Reading a minibinder interface through its substitutions

The target was a PAS domain-containing protein from Thalassobaculum, and the starting design was a 64-residue minibinder.

Target sequence: MTITQNNQRSEDDAVSEAETGQPVQTGTDTPRSGQEELDMDGIGDFPMLAACLAAWKAARQGDDLPASLDVAELPEAVLDYTMLLDYLPAQRDAAVRMVGTYIGEKAAFKAHGMTVRAFFEERDAEVVTDSLRRIAESRMPSLARRTFVPIAGAPMRYVRLILPLSANGQSVTGFFKTIEPSSLTSETDAPA

Starting binder sequence: MSKEERLVIYLFIQYGFSRISEEDEKELDRLVEEFEDSDDKEKAVKPIIKFFEDVFGVDLSGLN

The two are predicted to dock like this:
Amino acid sequence: MTITQNNQRSEDDAVSEAETGQPVQTGTDTPRSGQEELDMDGIGDFPMLAACLAAWKAARQGDDLPASLDVAELPEAVLDYTMLLDYLPAQRDAAVRMVGTYIGEKAAFKAHGMTVRAFFEERDAEVVTDSLRRIAESRMPSLARRTFVPIAGAPMRYVRLILPLSANGQSVTGFFKTIEPSSLTSETDAPA
Amino acid sequence: MSKEERLVIYLFIQYGFSRISEEDEKELDRLVEEFEDSDDKEKAVKPIIKFFEDVFGVDLSGLN
């Protein structure tokens, strides 16, 4: 879609490097990265994520967490937006094992081994890693709406699902994270 | 996404979080780094396919 006017001017002093595609500014109006937890019961509004959740539920054996998902059960459309993470609880972090092309192209770097704390700005990295910790503790999936403000470029909004995985069935050792493709908007693409 | 990149992510989804030895984890890491660095993905993916075949006892020859 045609890029339209973006009213999120870069006037917030806390976000000089976090403001996507905007000048370094001070003030309170600059968009910031963040997230809003969503009720899993509403996942039907996000049909690609709903399919991923169904695949995860089918992969479980009783209360054991799955080590893998059946790729035949996953929508092909989500693969570009997928991130596979190793959980690093001692470092309160996670590391990329593999990413889809959309994620890799936006990151403009080699992805394998990149950590969440290196990928996200410090404040947002705390939000993301705390979410991963809570998922690991609950052993339950998480559905959330995210705003991501990259160092360069426009803020992005999307809905994402994170599925915990376990090599031993008990403790979370990894995550499957993906994005509902139709939910993805950029401030340059989707004005308020 | 190239055919080779798609195949690698599928292999990780299907097998990559299973328990394997520390030695095998180190080898897989090395192979992925070489794949990411390669200008020739068709060639670089083959050692990854063989790794999953050998470690998990599966036949992936239909993917070549």
């Amino acid at each position: 879609m045609t890029i339209t006017q973006n009213n999120q001017r870069s006037e917030d002093d806390a976000v000089s490097e976090a403001e996507t595609g905007q000048p370094v500014q001070t003030g309170t109006d600059t968009p910031r990265s963040g997230q809003e937890e969503l009720d899993m019961d509403g996942i039907g509004d996000f049909p690609m994520l709903a399919a991923c959740l169904a695949a995860w539920k089918a992969a479980r054996q009783g209360d054991d967490l799955p080590a893998s998902l059946d790729v035949a059960e996953l929508p092909e459309a989500v693969l570009d937006y997928t991130m596979l993470l190793d959980y690093l609880p001692a470092q309160r972090d996670a590391a990329v094992r593999m990413v889809g092309t959309y994620i890799g192209e936006k990151a403009a770097f080699k992805a394998h081994g990149m950590t969440v704390r290196a990928f996200f700005e410090e404040r947002d990295a705390e939000v993301v890693t705390d979410s991963l910790r809570r998922i690991a503790e609950s052993r339950m999936p998480s559905l959330a709406r995210r705003t991501f403000v990259p160092i360069a470029g426009a803020p992005m909004r999307y809905v994402r699902l994170i599925l915990p995985l376990s090599a031993n069935g008990q403790s979370v050792t990894g995550f499957f994270k993906t994005i509902e493709p139709s939910s993805l908007t950029s401030e340059t693409d989707a004005p308020a | 996404m190239s055919k080779e990149e798609r195949l690698v992510i599928y292999l990780f989804i299907q097998y990559g979080f299973s328990r394997i030895s520390e030695e095998d984890e180190k080898e897989l890491d090395r192979l992925v780094e070489e794949f990411e660095d390669s200008d020739d993905k068709e060639k670089a993916v083959k050692p990854i396919i063989k790794f999953f075949e050998d470690v998990f006892g599966v036949d992936l020859s239909g993917l070549n």

All structures and changes in binding described here were predicted computationally, and none was measured in the lab.

The binder's first helix and the following loop lay across a largely hydrophobic surface. Binder I13 sat among target L69, V71, L74, L84 and F176, while binder F17 rested against the target's strands. The second helix made more polar contacts, pairing binder E25 with target R97 and reaching the target loop from K110 to H112. Each mutant was built on the current lead, initially this design, and compared with it. All substitutions were in the binder.

The first mutant combined I9Y and Q14K. I9 had packed against target T82 and M98, and Q14 had hydrogen bonded with target S68 and V71. It ranked far lower and was discarded. With no reliable pose, the cause was uncertain, though tyrosine may have been too bulky for position 9.

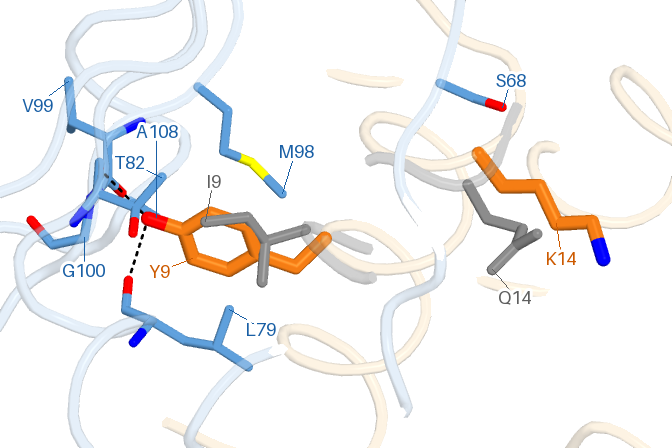
I9Y and Q14K near target S68, T82 and M98, with old side chains gray, new ones orange and target residues blue. Here and below, any dashes link polar atoms that lie close in one sampled model; the text goes by what most predictions agree on, which may be fewer bonds.

Next came G16L and D37Y. The backbone of G16 had hydrogen bonded to target R97, and D37 had formed a salt bridge with target K110. This mutant ranked much worse, and its placement was unreliable. The loop may have needed glycine's flexibility, but the lost charge could also have mattered.

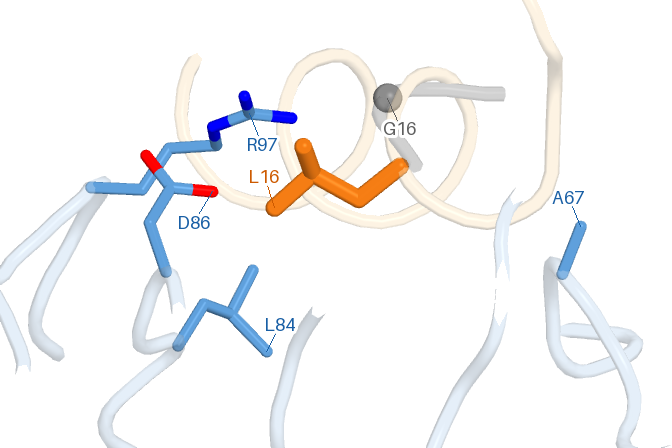
G16L laid onto the earlier pose, near target A67, D86 and R97.

S18K and R19K changed loop residues that only grazed the target, S18 at A67 and A167, and R19 at A167. The mutant ranked better and became the current lead. Both lysines remained peripheral, with K18 also brushing target S68, while binder I9 eased away from target T82. These contacts did not explain the gain.

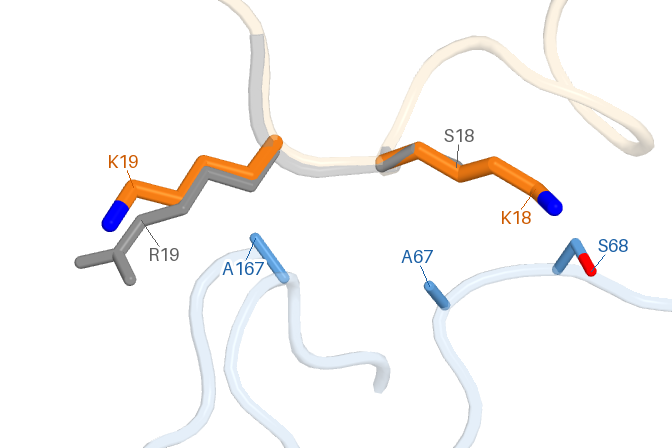
S18K and R19K beside target A67, S68 and A167.

Y10M was paired with F17Y. Y10 had lain against target V71 and L79, and F17 against target L84, L85, R97, L165 and G174. The ranking was essentially unchanged, so the lead stayed. Both replacements kept those contacts, and Y17 added hydrogen bonds to the backbone of target L85 and F175. Retaining the ring probably preserved the packing, but the extra bonds brought no evident net benefit.

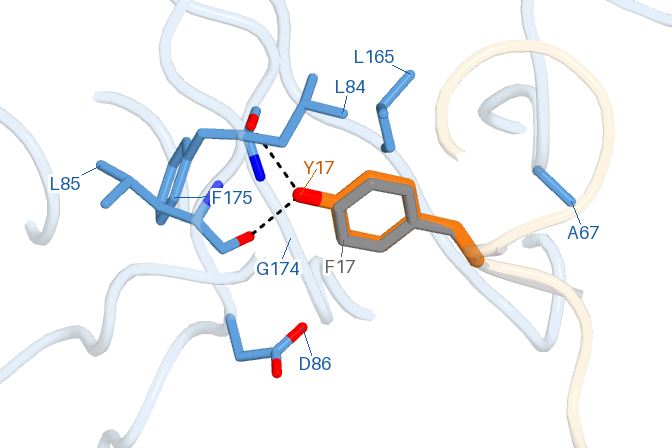
F17Y among target L84, L85, L165, G174 and F175.

On the second helix, D29Q and E36D were tried together. D29 had just brushed target H112, whereas E36 had packed against target K110 and H112 and hydrogen bonded to the latter's backbone. The pair ranked worse and was dropped. Q29 gained packing on H112, but D36 only skimmed K110, and binder V32 lost its H112 contact. Aspartate kept the charge yet perhaps lacked the reach.

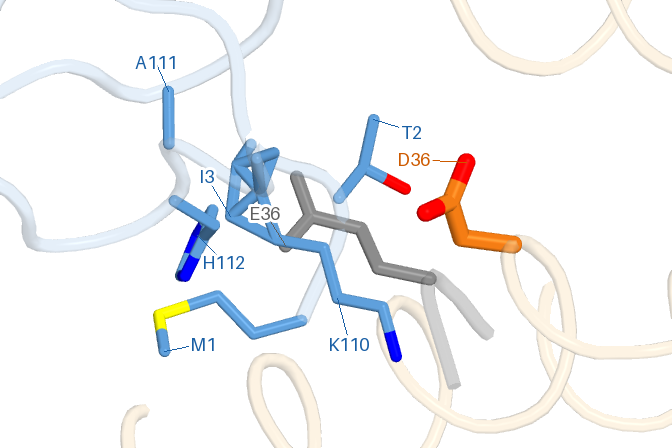
E36D beside target K110, A111 and H112.

Y10I and E36I placed isoleucine at the contact with target V71 and L79 and at the one with target K110 and H112. This mutant ranked about level and was not adopted. I10 kept both partners, while I36 packed on H112 without the hydrogen bond. Nonpolar contact could apparently stand in for the glutamate.

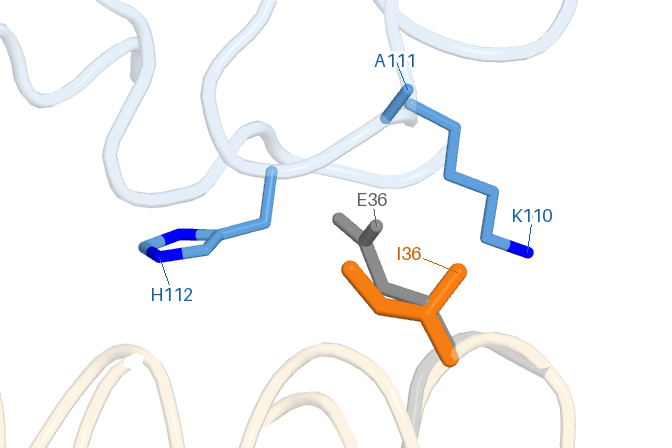
E36I near target K110, A111 and H112.

Y10T and E36L revisited the same tyrosine, on target V71 and L79, and the same glutamate, on the target loop. Again the ranking hardly moved, and the lead was retained. T10 reached only V71, L36 packed on H112, and binder I9 regained target T82. Neither the ring at position 10 nor the charge at 36 seemed essential.

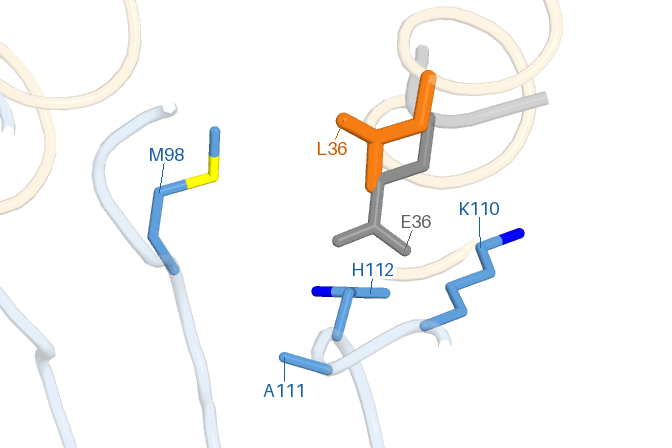
E36L near target M98, K110 and H112.

The next mutant carried I9T and F17L. In the current lead, I9 lightly touched target L79, L84 and M98 through G100, while F17 lay against the strands. It ranked far lower and was set aside. T9 packed on M98, but L17 held only target L165 and G174, and binder I13 lost target L84. Leucine probably covered too little of the ring's site, although threonine may have contributed.

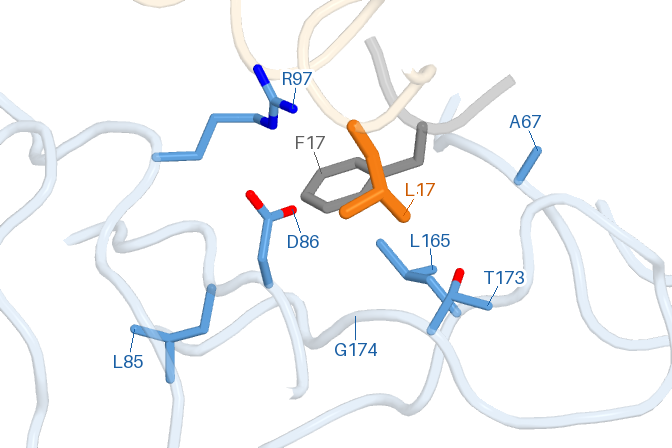
F17L near target L85, R97, L165 and G174.

F12E and F17E replaced two rings that had both contacted target L84 and R97, with F12 also on M98. The result ranked much worse and yielded no dependable pose. Although target R97 offered a positive charge, burying carboxylates against a mostly nonpolar surface was probably too costly.

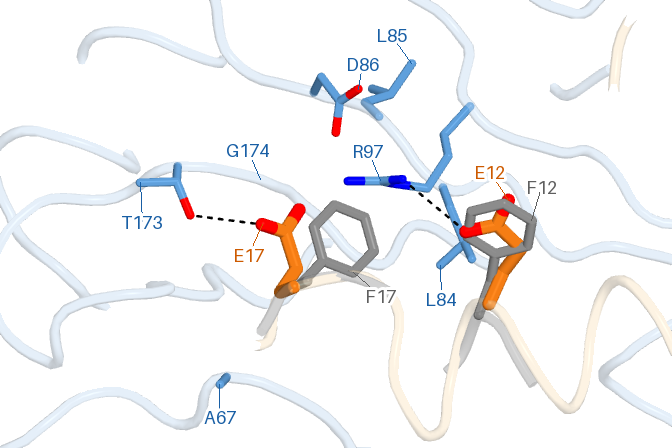
F12E and F17E near target L84, L85 and R97.

D29P and E36L altered the aspartate that grazed target H112 and the glutamate that lay on K110 and H112. This combination ranked far worse and was rejected. P29 packed on H112 and L36 on K110. Since E36L had been tolerated earlier, suspicion fell on proline, which lacks the backbone NH needed for helical hydrogen bonding.

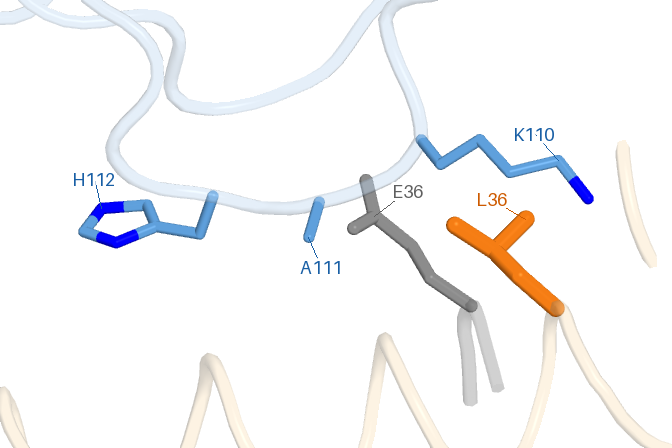
E36L alongside target K110, A111 and H112.

F17L returned with K18N, changing the ring on the target's strands and the lysine that skimmed target A67, S68 and A167. The mutant ranked far below the current lead. L17 retained only target L165, and N18 just brushed A67. A second large drop with F17L strengthened the inference that this site needed an aromatic ring.

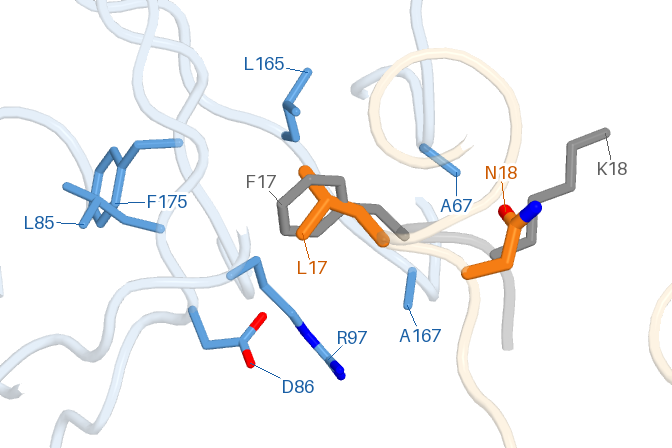
F17L and K18N near target A67, L85, L165 and A167.

Y10K and Q14I both involved target V71, against which Y10 had packed, along with L79, and to whose backbone Q14 had hydrogen bonded. The mutant ranked higher and became the current lead. K10 kept the packing and added a salt bridge to target E76, I14 packed on V71, and binder I9 settled against target L79 and T82. Lysine's hydrocarbon stem and charged tip plausibly suited a nonpolar patch bordered by an acid, though either substitution could have supplied the gain.

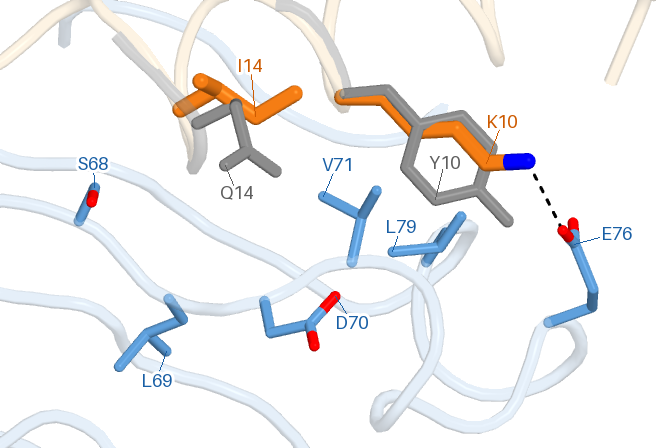
Y10K and Q14I beside target V71, E76 and L79.

I9F and I14H followed. I9 had contacted target L79, T82 and M98, and I14 had rested on target V71. They ranked much lower and were not kept. F9 spread over target T82, L84 and M98 through G100, while H14 left V71 for target S68, L69 and D70. Elsewhere, binder E25 lost its salt bridge to target R97, and binder E36 its hydrogen bond to target H112. The larger rings may have shifted the binder, trading distant contacts for local ones.

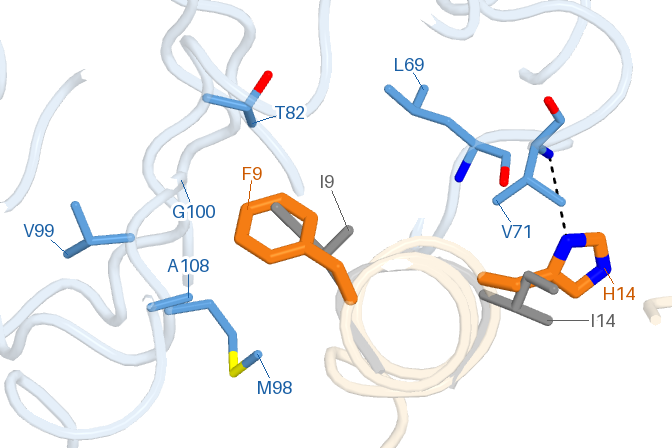
I9F and I14H near target L69, V71, T82 and M98.

K10I and F12I replaced the lysine paired with target E76 and the ring on target R97 and M98. This mutant ranked far worse and was discarded. The binder adopted a different pose, with I10 on target F119 and I12 on target I103, A107 and K110. Isoleucine had been tolerated at position 10 before, so a poor fit at 12 seemed likelier, perhaps compounded by the lost salt bridge.

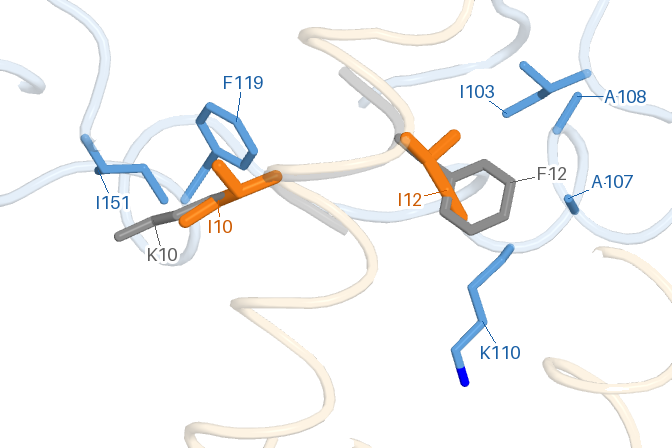
K10I and F12I, with the old binder laid onto the new pose, near target I103, A107 and F119.

F12L was combined with I49V. F12 had packed on target R97 and M98, while I49, in the third helix, had no consistent target contact. The mutant ranked better and took over as the current lead. L12 kept both partners and added target L84, V49 stayed off the interface, and binder R6, D29 and E33 gained contacts with target E76, H112 and K110, respectively. Leucine may have seated the helix more snugly, but an indirect effect of V49 could not be excluded.

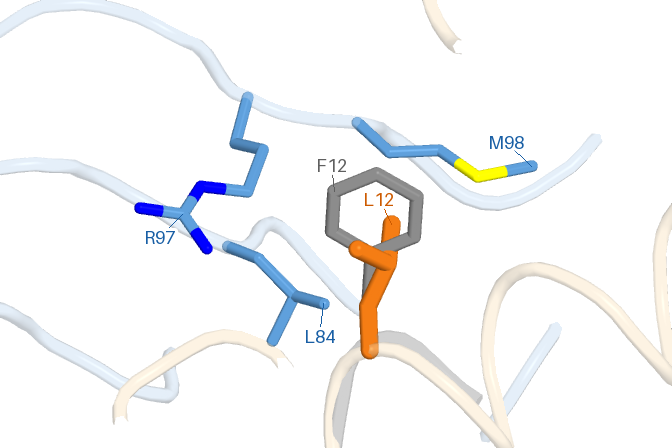
F12L against target L84, R97 and M98.

I13E and E36R changed the isoleucine in the hydrophobic pocket around target L74 and F176 and the glutamate lying along target K110 through H112. The mutant ranked far lower, with no trustworthy pose. Burying a charge at 13 was the likely problem, although R36 might also have repelled K110.

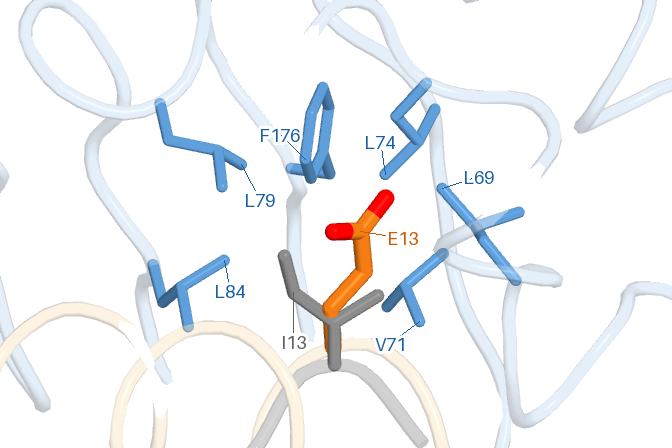
I13E laid onto the earlier pose, among target L69, V71, L74, L84 and F176.

L12V and K18F replaced the leucine on target L84, R97 and M98 and the lysine grazing target A67, S68 and A167. This pair ranked much worse and could not be placed reliably. Valine, like isoleucine, branches next to the backbone and may have fitted position 12 poorly, but the effect of F18 could not be separated.

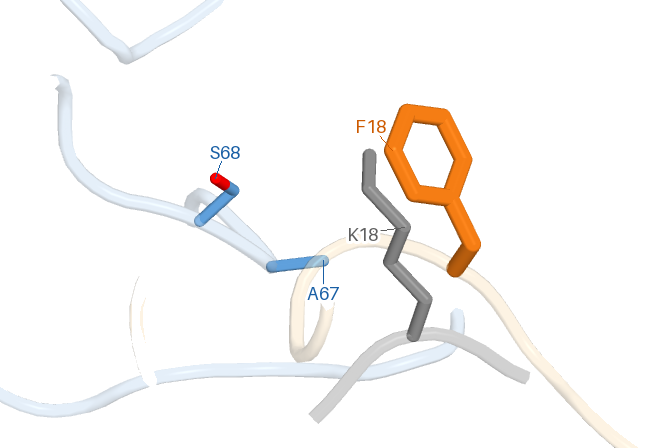
K18F laid onto the earlier pose, near target A67 and S68.

The best design overall carried Y10K, F12L, Q14I, S18K, R19K and I49V. It ranked far higher than the start, and its interface was predicted with confidence.

Final binder sequence: MSKEERLVIKLLIIYGFKKISEEDEKELDRLVEEFEDSDDKEKAVKPIVKFFEDVFGVDLSGLN

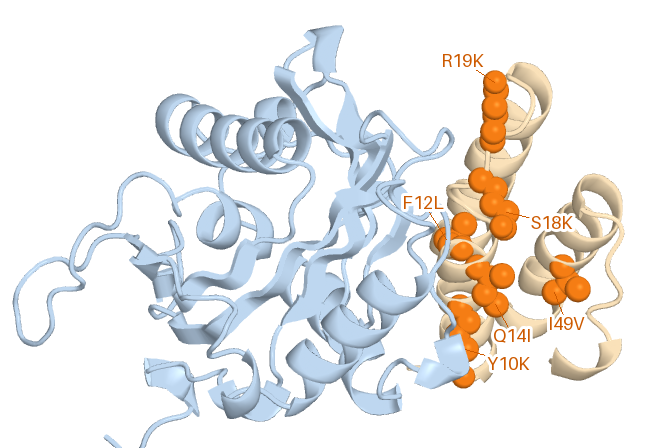
The final complex, with the target pale blue, the binder pale orange and side chains that differ from the start as orange spheres.

For this target, the predictions favored a hydrophobic center made of binder I9 on target T82 and M98, L12 on L84, R97 and M98, I13 in the pocket by F176, and phenylalanine or tyrosine at 17 against the strands. At the edge, they favored K10 beside target E76 together with I14 on V71, and lysines at 18 and 19 for unclear reasons. The second helix held the target loop around H112, where binder position 36 accepted glutamate, leucine or isoleucine.

Because substitutions came in pairs, the cautions remained inferences. The predictions disfavored acids at binder positions 12, 13 and 17, rings or threonine at 9, valine or isoleucine at 12, and leucine at 17. They also argued for keeping G16 and D37, and for avoiding proline at 29 and the short aspartate at 36.